Biochemist: The target is a NUDIX hydrolase from Clostridiaceae: MKEIIKSKEQVYQGKIFNVERVLVELPNGQDGIRDILRHPGAVAILAVNDHNEILMEKQYRTALDRVIFEIPAGKVDPGEEKASTAIRELEEETGFTTQNIELLGDVALAAGYSDEVISIYLAKDLVAGSDKPDDDEFLEWEFIPKDMVMELIRSNFIQDSKTICAMLYFEMRMKL

The starting nanobody, numbered sequentially along its chain, is: EVQLVESGGGLVQAGGSLRLSCVASGISLDDDLNAWYRQPPGNERDWVATINGDTPFYADSVKGRFTVSRDNAKNTLYLQMNSLEPEDTATYYCWDWLASIWGQGTLVTVSS

Co-folded model of the target and the binder:
Amino acid sequence: MKEIIKSKEQVYQGKIFNVERVLVELPNGQDGIRDILRHPGAVAILAVNDHNEILMEKQYRTALDRVIFEIPAGKVDPGEEKASTAIRELEEETGFTTQNIELLGDVALAAGYSDEVISIYLAKDLVAGSDKPDDDEFLEWEFIPKDMVMELIRSNFIQDSKTICAMLYFEMRMKL
Amino acid sequence: EVQLVESGGGLVQAGGSLRLSCVASGISLDDDLNAWYRQPPGNERDWVATINGDTPFYADSVKGRFTVSRDNAKNTLYLQMNSLEPEDTATYYCWDWLASIWGQGTLVTVSS
């Protein structure tokens, strides 16, 4: 069942990811070609306040050509621990910080062609670190009741995969 | 100026009905996500109902009693509240997702 790598060629180098063309030997001895998107990995943060509300962001996504509703996320910097990345990204995007952070799970977003994994963290006991309410054009976050987020997922208004997976992990943890 | 203005609140007896209106100006509610929230006296804000396109959904506490709707020609969001209970006493707010704005609220008082 394993495919044996015979060669690799980088065919695209982008700002966010690279694409490699990989020649593999299939189990039947024939050659196969795999175009693989290589991604450095990311974290996402499910931040929950003391009122059981979820910190949600509005973000324009050029690939979708629309604004979507999603949890905060960011790319892992070289040499940075993922939990530290999660805390830093939360603070940079929202001004909140916390000392209560834990991994909910890792999600492979598109395993058919990409090695991107998003590590999803639960952040609780939020503390406002810095506040910029009055002069920034990009303050685009809001606390949303958990039950409303769940209904927005049910109705397919929220289509962002890391947000959906985060809410699934969160619900499963609360029931166990 | 982008604005949401709620109206239709007031005093009503338990078991009664009210219809709230939220008129939007400066934005279109068409193809948007809108919601009703409420804040009971001395308590936190609660989600009540949301409408996404033509599809409504409700908090468990109001399901079967409240109906959210939108008239895009009048740029108005509605909340029909039936079988009102004293626990429904609150200031009711409408919310627009795309513009991230709230109205100023309309008070509903349900007497026993």
């Amino acid at each position: 069942m394993k495919e044996i790598i015979k060669s690799k060629e980088q065919v695209y180098q982008g700002k966010i990811f690279n694409v490699e063309r990989v020649l593999v030997e299939l189990p039947n001895g024939q050659d196969g070609i795999r175009d693989i998107l290589r991604h450095p990995g990311a974290v996402a943060i499910l931040a929950v306040n003391d009122h059981n509300e979820i910190l949600m962001e509005k973000q324009y996504r050029t690939a979708l050509d629309r604004v979507i509703f999603e949890i905060p996320a960011g790319k892992v910097d070289p040499g940075e621990e993922k939990a530290s990345t999660a805390i830093r990204e939360l603070e940079e995007e929202t001004g909140f910080t916390t000392q209560n952070i834990e991994l909910l799970g890792d999600v492979a977003l598109a395993a058919g062609y990409s090695d991107e994994v998003i590590s999803i963290y639960l952040a609780k006991d939020l503390v406002a670190g810095s506040d910029k309410p009055d002069d920034d054009e990009f303050l685009e976050w809001e606390f949303i009741p958990k039950d409303m987020v769940m209904e927005l997922i049910r109705s397919n208004f929220i289509q962002d995969s890391k947000t959906i997976c985060a809410m699934l992990y969160f619900e499963m943890r609360m029931k166990l | 100026e982008v604005q949401l203005v709620e109206s239709g609140g007031g005093l009503v007896q338990a078991g009664g009905s009210l219809r709230l209106s939220c008129v939007a100006s400066g934005i279109s509610l068409d193809d948007d996500l809108n919601a009703w929230y409420r804040q009971p006296p001395g308590n936190e804000r609660d989600w009540v109902a949301t409408i996404n396109g033509d599809t409504p959904f409700y908090a468990d506490s109001v399901k079967g009693r409240f109906t959210v709707s939108r008239d895009n020609a009048k740029n108005t969001l509605y909340l029909q509240m039936n079988s009102l209970e004293p626990e429904d006493t609150a200031t009711y707010y409408c919310w627009d997702w795309l513009a991230s704005i709230w109205g100023q609220g309309t008070l509903v008082t349900v007497s026993s």

Structural biologist: Every structure and every effect on binding discussed here is computed rather than measured.

Biochemist: The first trial is F57V in CDR2, where Phe57 rests against the target's helix residues Glu151 and Leu152. How does it compare with the start, our reference?

Structural biologist: Predicted binding is unchanged, so the reference stays. Valine keeps the Glu151 contact and loses Leu152, suggesting that a smaller hydrophobic group suffices here.

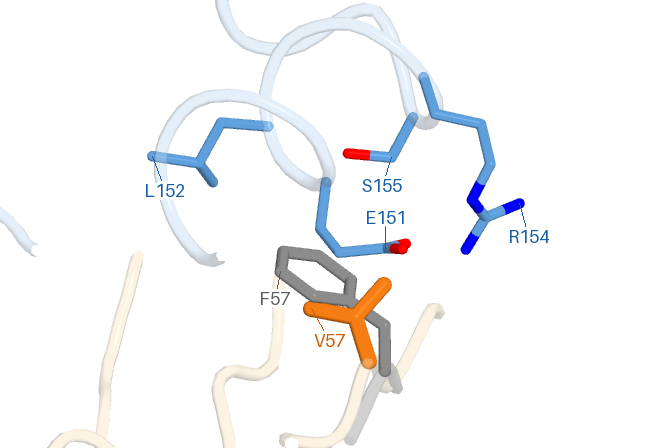
F57V beside target Glu151, Leu152, Arg154 and Ser155, with the old side chain gray, the new one orange and target residues blue. Only one of the repeated predictions is pictured each time, with dashes for its possible hydrogen bonds; some don't hold up in repeat predictions, and the text doesn't count them.

Biochemist: What about F57Y with W97F? In CDR3, Trp97 contacts target Lys58, Val67, Phe69 and Phe157, and its backbone hydrogen-bonds to Lys58.

Structural biologist: The pair is predicted to diminish binding sharply, and no reliable binding arrangement emerges. The smaller ring at 97 may cover that largely hydrophobic patch poorly, though the added hydroxyl at 57 could also matter.

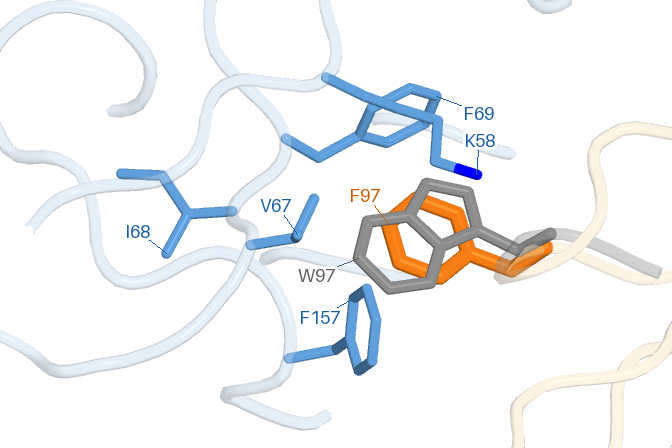
W97F among target Lys58, Val67, Ile68, Phe69 and Phe157.

Biochemist: And A99P in CDR3, where alanine only grazes target Lys58?

Structural biologist: That is predicted to boost binding and becomes the reference. Proline makes no lasting contact itself, but the binder's Trp95 and Ser100 now hydrogen-bond to target Glu142, and Leu98 meets Val67. The Lys58 contact loses Trp97's packing and Leu98's backbone hydrogen bond. Proline restricts the backbone, so it may hold the loop in a more suitable shape.

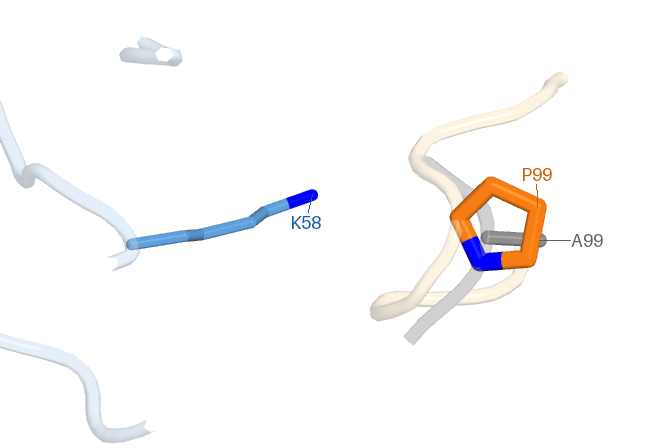
A99P near target Lys58.

Biochemist: Next come T50K and S100N. Thr50 in CDR2 brushes target Met148, while Ser100 bonds to Glu142.

Structural biologist: They are computed to be strongly unfavorable, leaving the nanobody's placement uncertain. A long, charged lysine may fit badly beside methionine, and asparagine may disturb serine's bond, but the effects can't be separated.

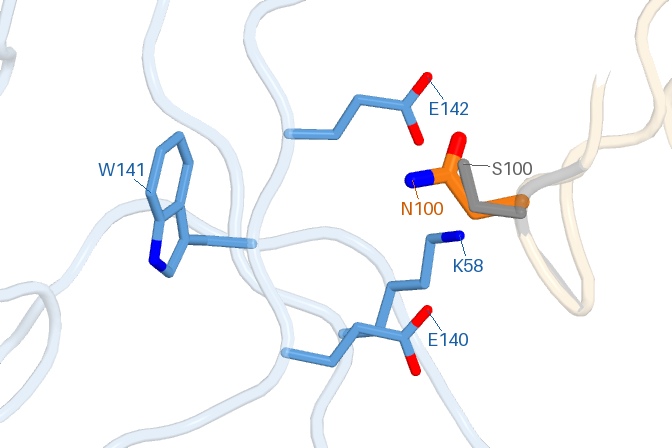
S100N overlaid on the earlier design's pose, with target Lys58, Glu140, Trp141 and Glu142.

Biochemist: What does T55I do? This CDR2 threonine has no persistent contact with the target.

Structural biologist: It leaves predicted binding about the same and isn't kept. Isoleucine makes no regular contact either, so its extra hydrophobic surface apparently finds no partner.

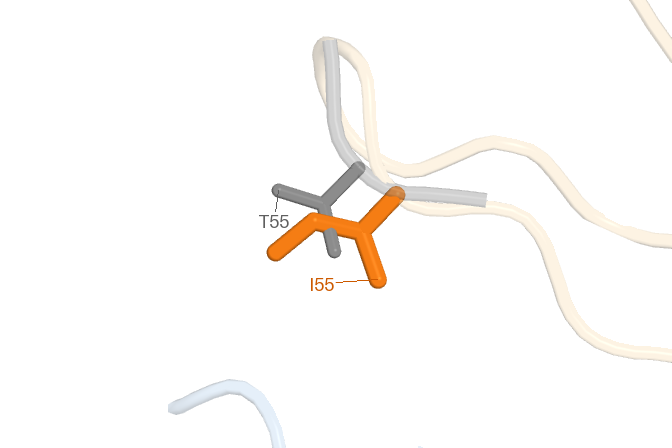
T55I, with no target residue close enough to draw.

Biochemist: How about L33V with S100P? Leu33 in CDR1 lies against target Leu152 and Phe157, and Ser100 still bonds to Glu142.

Structural biologist: This combination is expected to hurt badly, and it yields no dependable complex. Valine may be too short for those hydrophobic partners, while proline has neither a hydroxyl nor a backbone NH to donate a bond. Either could be responsible.

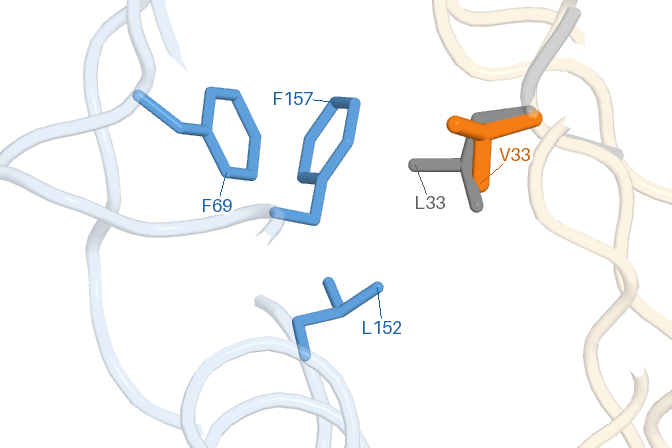
L33V with target Phe69, Leu152 and Phe157.

Biochemist: Then there is W95H. Trp95 in CDR3 touches target Phe69, Glu142 and Met148, and hydrogen-bonds to Glu142.

Structural biologist: Predicted binding is greatly reduced. Histidine only skims Glu142, without the bond. Elsewhere, the binder's Trp97 regains packing against Lys58 and its Phe57 loses Leu152. Histidine can donate hydrogen bonds, but it probably lacks the indole's reach and broad surface.

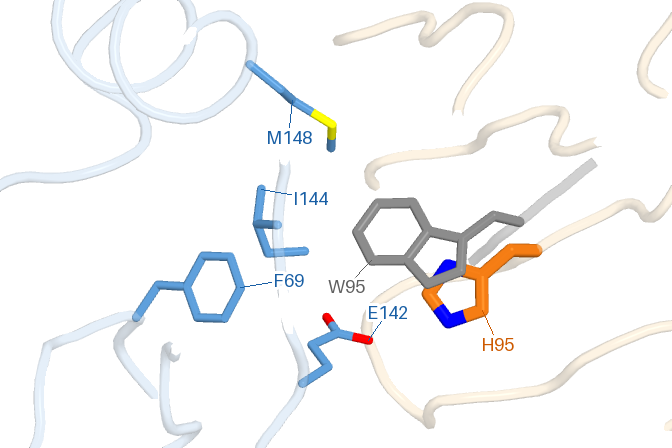
W95H among target Phe69, Glu142, Ile144 and Met148.

Biochemist: And W97V with S100Y? Trp97 now covers target Val67, Ile68, Phe69 and Phe157 and bonds through its backbone to Lys58, while Ser100 pairs with Glu142.

Structural biologist: Together they are computed to be highly unfavorable, with no trustworthy pose. Valine would leave much of that patch uncovered, and tyrosine might crowd serine's place, though neither edit is tested alone.

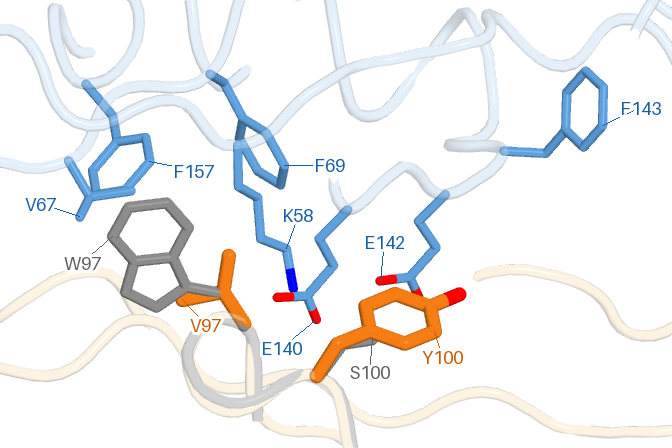
W97V and S100Y overlaid on the earlier design's pose, with target Lys58, Val67, Phe69, Glu140, Glu142, Phe143 and Phe157.

Biochemist: What happens with N52T and T55I, both in CDR2? Asn52 contacts target Phe157, and Thr55 has no regular partner.

Structural biologist: Predicted binding is improved, and both edits enter the reference. Thr52 keeps the Phe157 contact and Ile55 grazes target Ser155. The binder's Leu33 also reaches Phe69, and Trp97 packs against Lys58 again. Threonine's methyl may suit an aromatic neighbor better than an amide does. Since T55I alone was neutral, N52T is the likelier contributor, although they could cooperate.

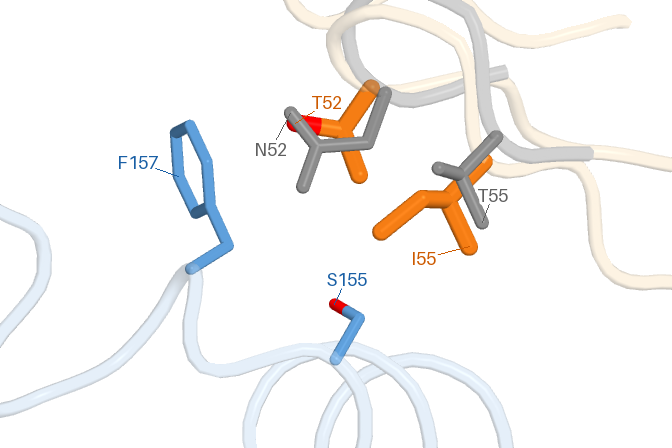
N52T and T55I with target Ser155 and Phe157.

Biochemist: Now take T52S with S100N, where Thr52 meets target Phe157 and Ser100 bonds to Glu142.

Structural biologist: These are expected to hurt. Ser52 only brushes Leu152, Ser155 and Phe157, while Asn100 bonds to and rests against Lys58 instead of Glu142. The binder also loses contacts from Leu33 to Phe69, Tyr37 to Pro145 and Glu44 to His51. The missing methyl, the switched partner or both may shift how it sits.

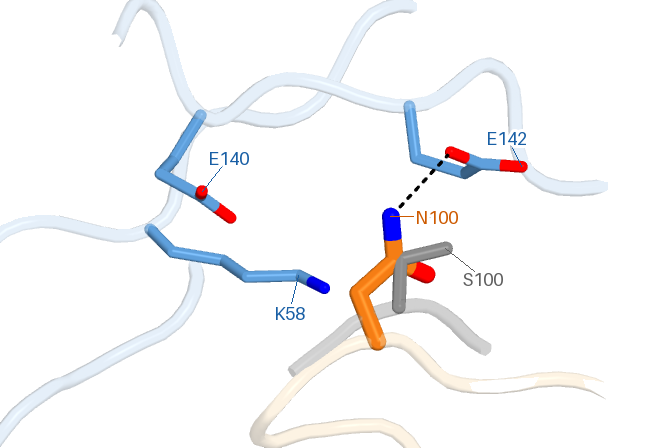
S100N with target Lys58, Glu140 and Glu142.

Biochemist: How do D32N and F57L fare? Asp32 in CDR1 makes no lasting contact, and Phe57 now touches target Glu151, Leu152 and Ser155.

Structural biologist: The pair is predicted to boost binding and becomes the reference. Leu57 retains those partners, and Asn32 stays clear of the target. Framework Trp47 gains contact with Glu151, while Leu33 loses Phe69. Leucine may fit the helix more comfortably, or removing a negative charge may help near acidic target residues. The contacts don't settle it.

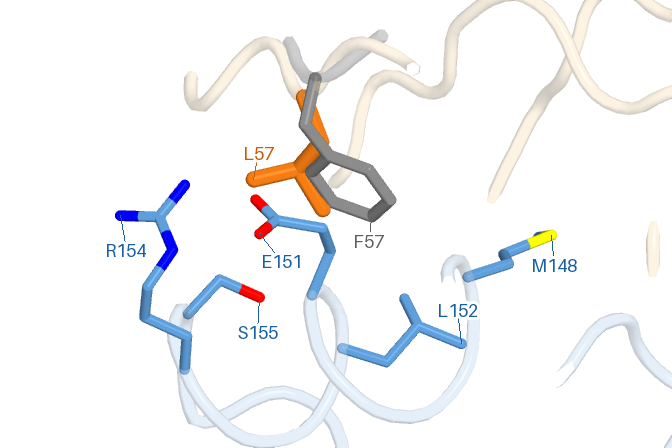
F57L with target Met148, Glu151, Leu152, Arg154 and Ser155.

Biochemist: What of T52D with L98V? Thr52 now lightly touches target Ser155 and Phe157, and Leu98 in CDR3 leans on Val67.

Structural biologist: Predicted binding is reduced by a wide margin. Asp52 lies against Phe157, Val98 only skims Lys58 and Val67, and the binder's Ser100 gains a bond to Lys58. A carboxylate beside a hydrophobic ring is plausibly costly, as is shortening residue 98.

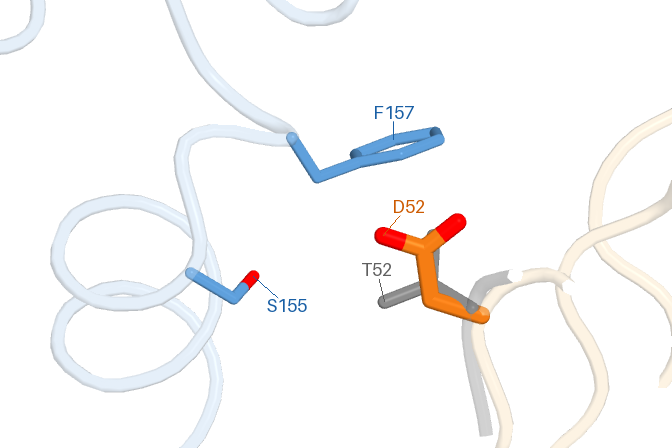
T52D with target Ser155 and Phe157.

Biochemist: And L33V with L57Q? Leu33 contacts target Leu152 and Phe157, while Leu57 contacts Glu151, Leu152 and Ser155.

Structural biologist: They are expected to hurt severely, and the binding arrangement becomes uncertain. One edit shortens a hydrophobic partner of Leu152 and the other makes one polar. L33V has now appeared in two poor pairs, which raises suspicion without isolating it.

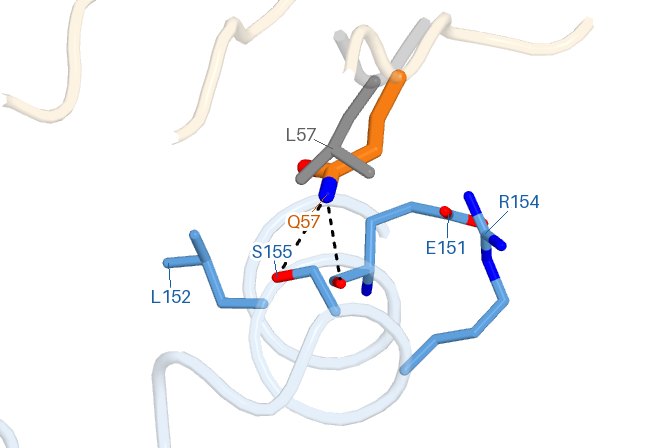
L57Q with target Glu151, Leu152, Arg154 and Ser155.

Biochemist: What does L57H do alone, replacing the leucine against that same stretch of helix?

Structural biologist: It is computed to be unfavorable. Histidine touches and hydrogen-bonds to target Glu151 and Ser155, but loses Leu152. Valine also lost Leu152 without a clear penalty, so polarity is the likelier problem: the new bonds may not repay the cost of stripping water from histidine.

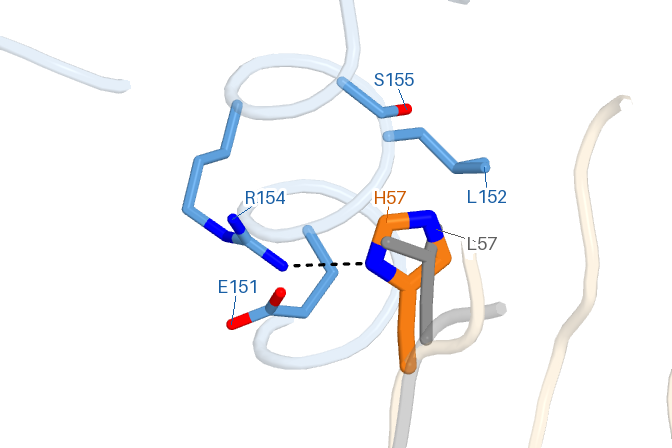
L57H with target Glu151, Leu152, Arg154 and Ser155.

Biochemist: How about W95Q, with Trp95 resting against target Glu142 and hydrogen-bonding to it?

Structural biologist: That edit is predicted to diminish binding steeply. Glutamine makes only glancing contact with Glu142, and the binder's Trp97 loses Ile68. As with histidine, a possible donor seems insufficient. The large, rigid indole may both position the bond and support CDR3.

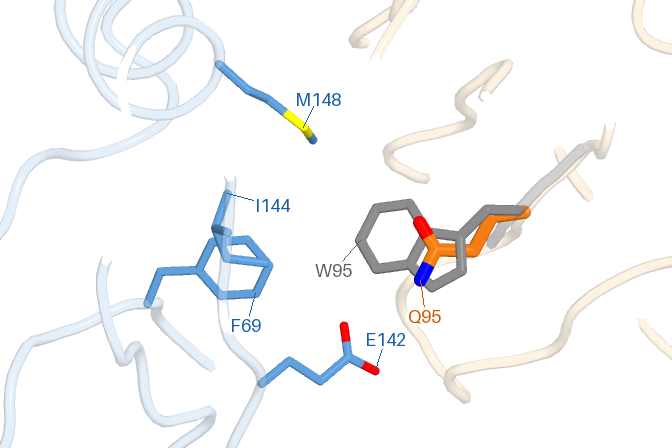
W95Q with target Phe69, Glu142, Ile144 and Met148.

Biochemist: Which design is best overall?

Structural biologist: The one carrying D32N, N52T, T55I, F57L and A99P. Its predicted binding is greatly improved over the start, though confidence in the modelled interface is only moderate. Its sequence is: EVQLVESGGGLVQAGGSLRLSCVASGISLDDNLNAWYRQPPGNERDWVATITGDIPLYADSVKGRFTVSRDNAKNTLYLQMNSLEPEDTATYYCWDWLPSIWGQGTLVTVSS

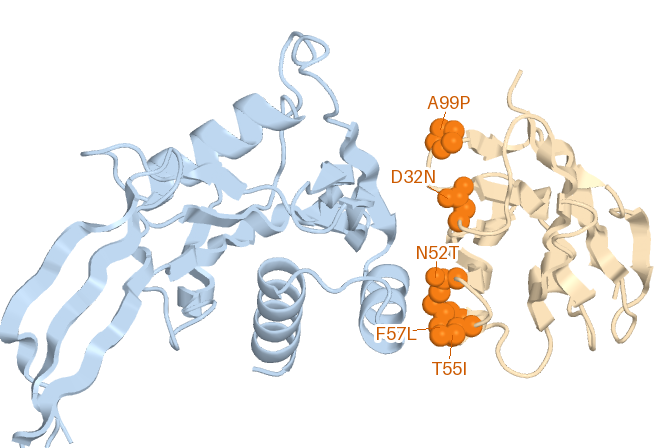
The final complex, with the target pale blue, the binder pale orange and side chains that differ from the start as orange spheres.

Biochemist: So what does this target want from a binder?

Structural biologist: The predictions favor broad hydrophobic coverage with well-placed hydrogen bonds. In CDR3, that means Trp95 and small, polar Ser100 bonding to target Glu142, Trp97 spanning Val67, Ile68, Phe69 and Phe157, Leu98 against Val67, and proline at 99, probably shaping the loop. The binder's Leu33 covers Leu152 and Phe157, uncharged threonine suits 52, and a nonpolar side chain such as leucine suits 57. Framework Tyr37, Glu44 and Trp47, none of them edited, extend the interface across target His51, Pro145 and the adjoining helix.

The clearest things to avoid are smaller polar replacements for Trp95 and histidine at 57. On weaker evidence from paired edits, the predictions also disfavor shrinking 33, 97 or 98, replacing Ser100, and placing charge at 50 or 52, beside the target's hydrophobic residues.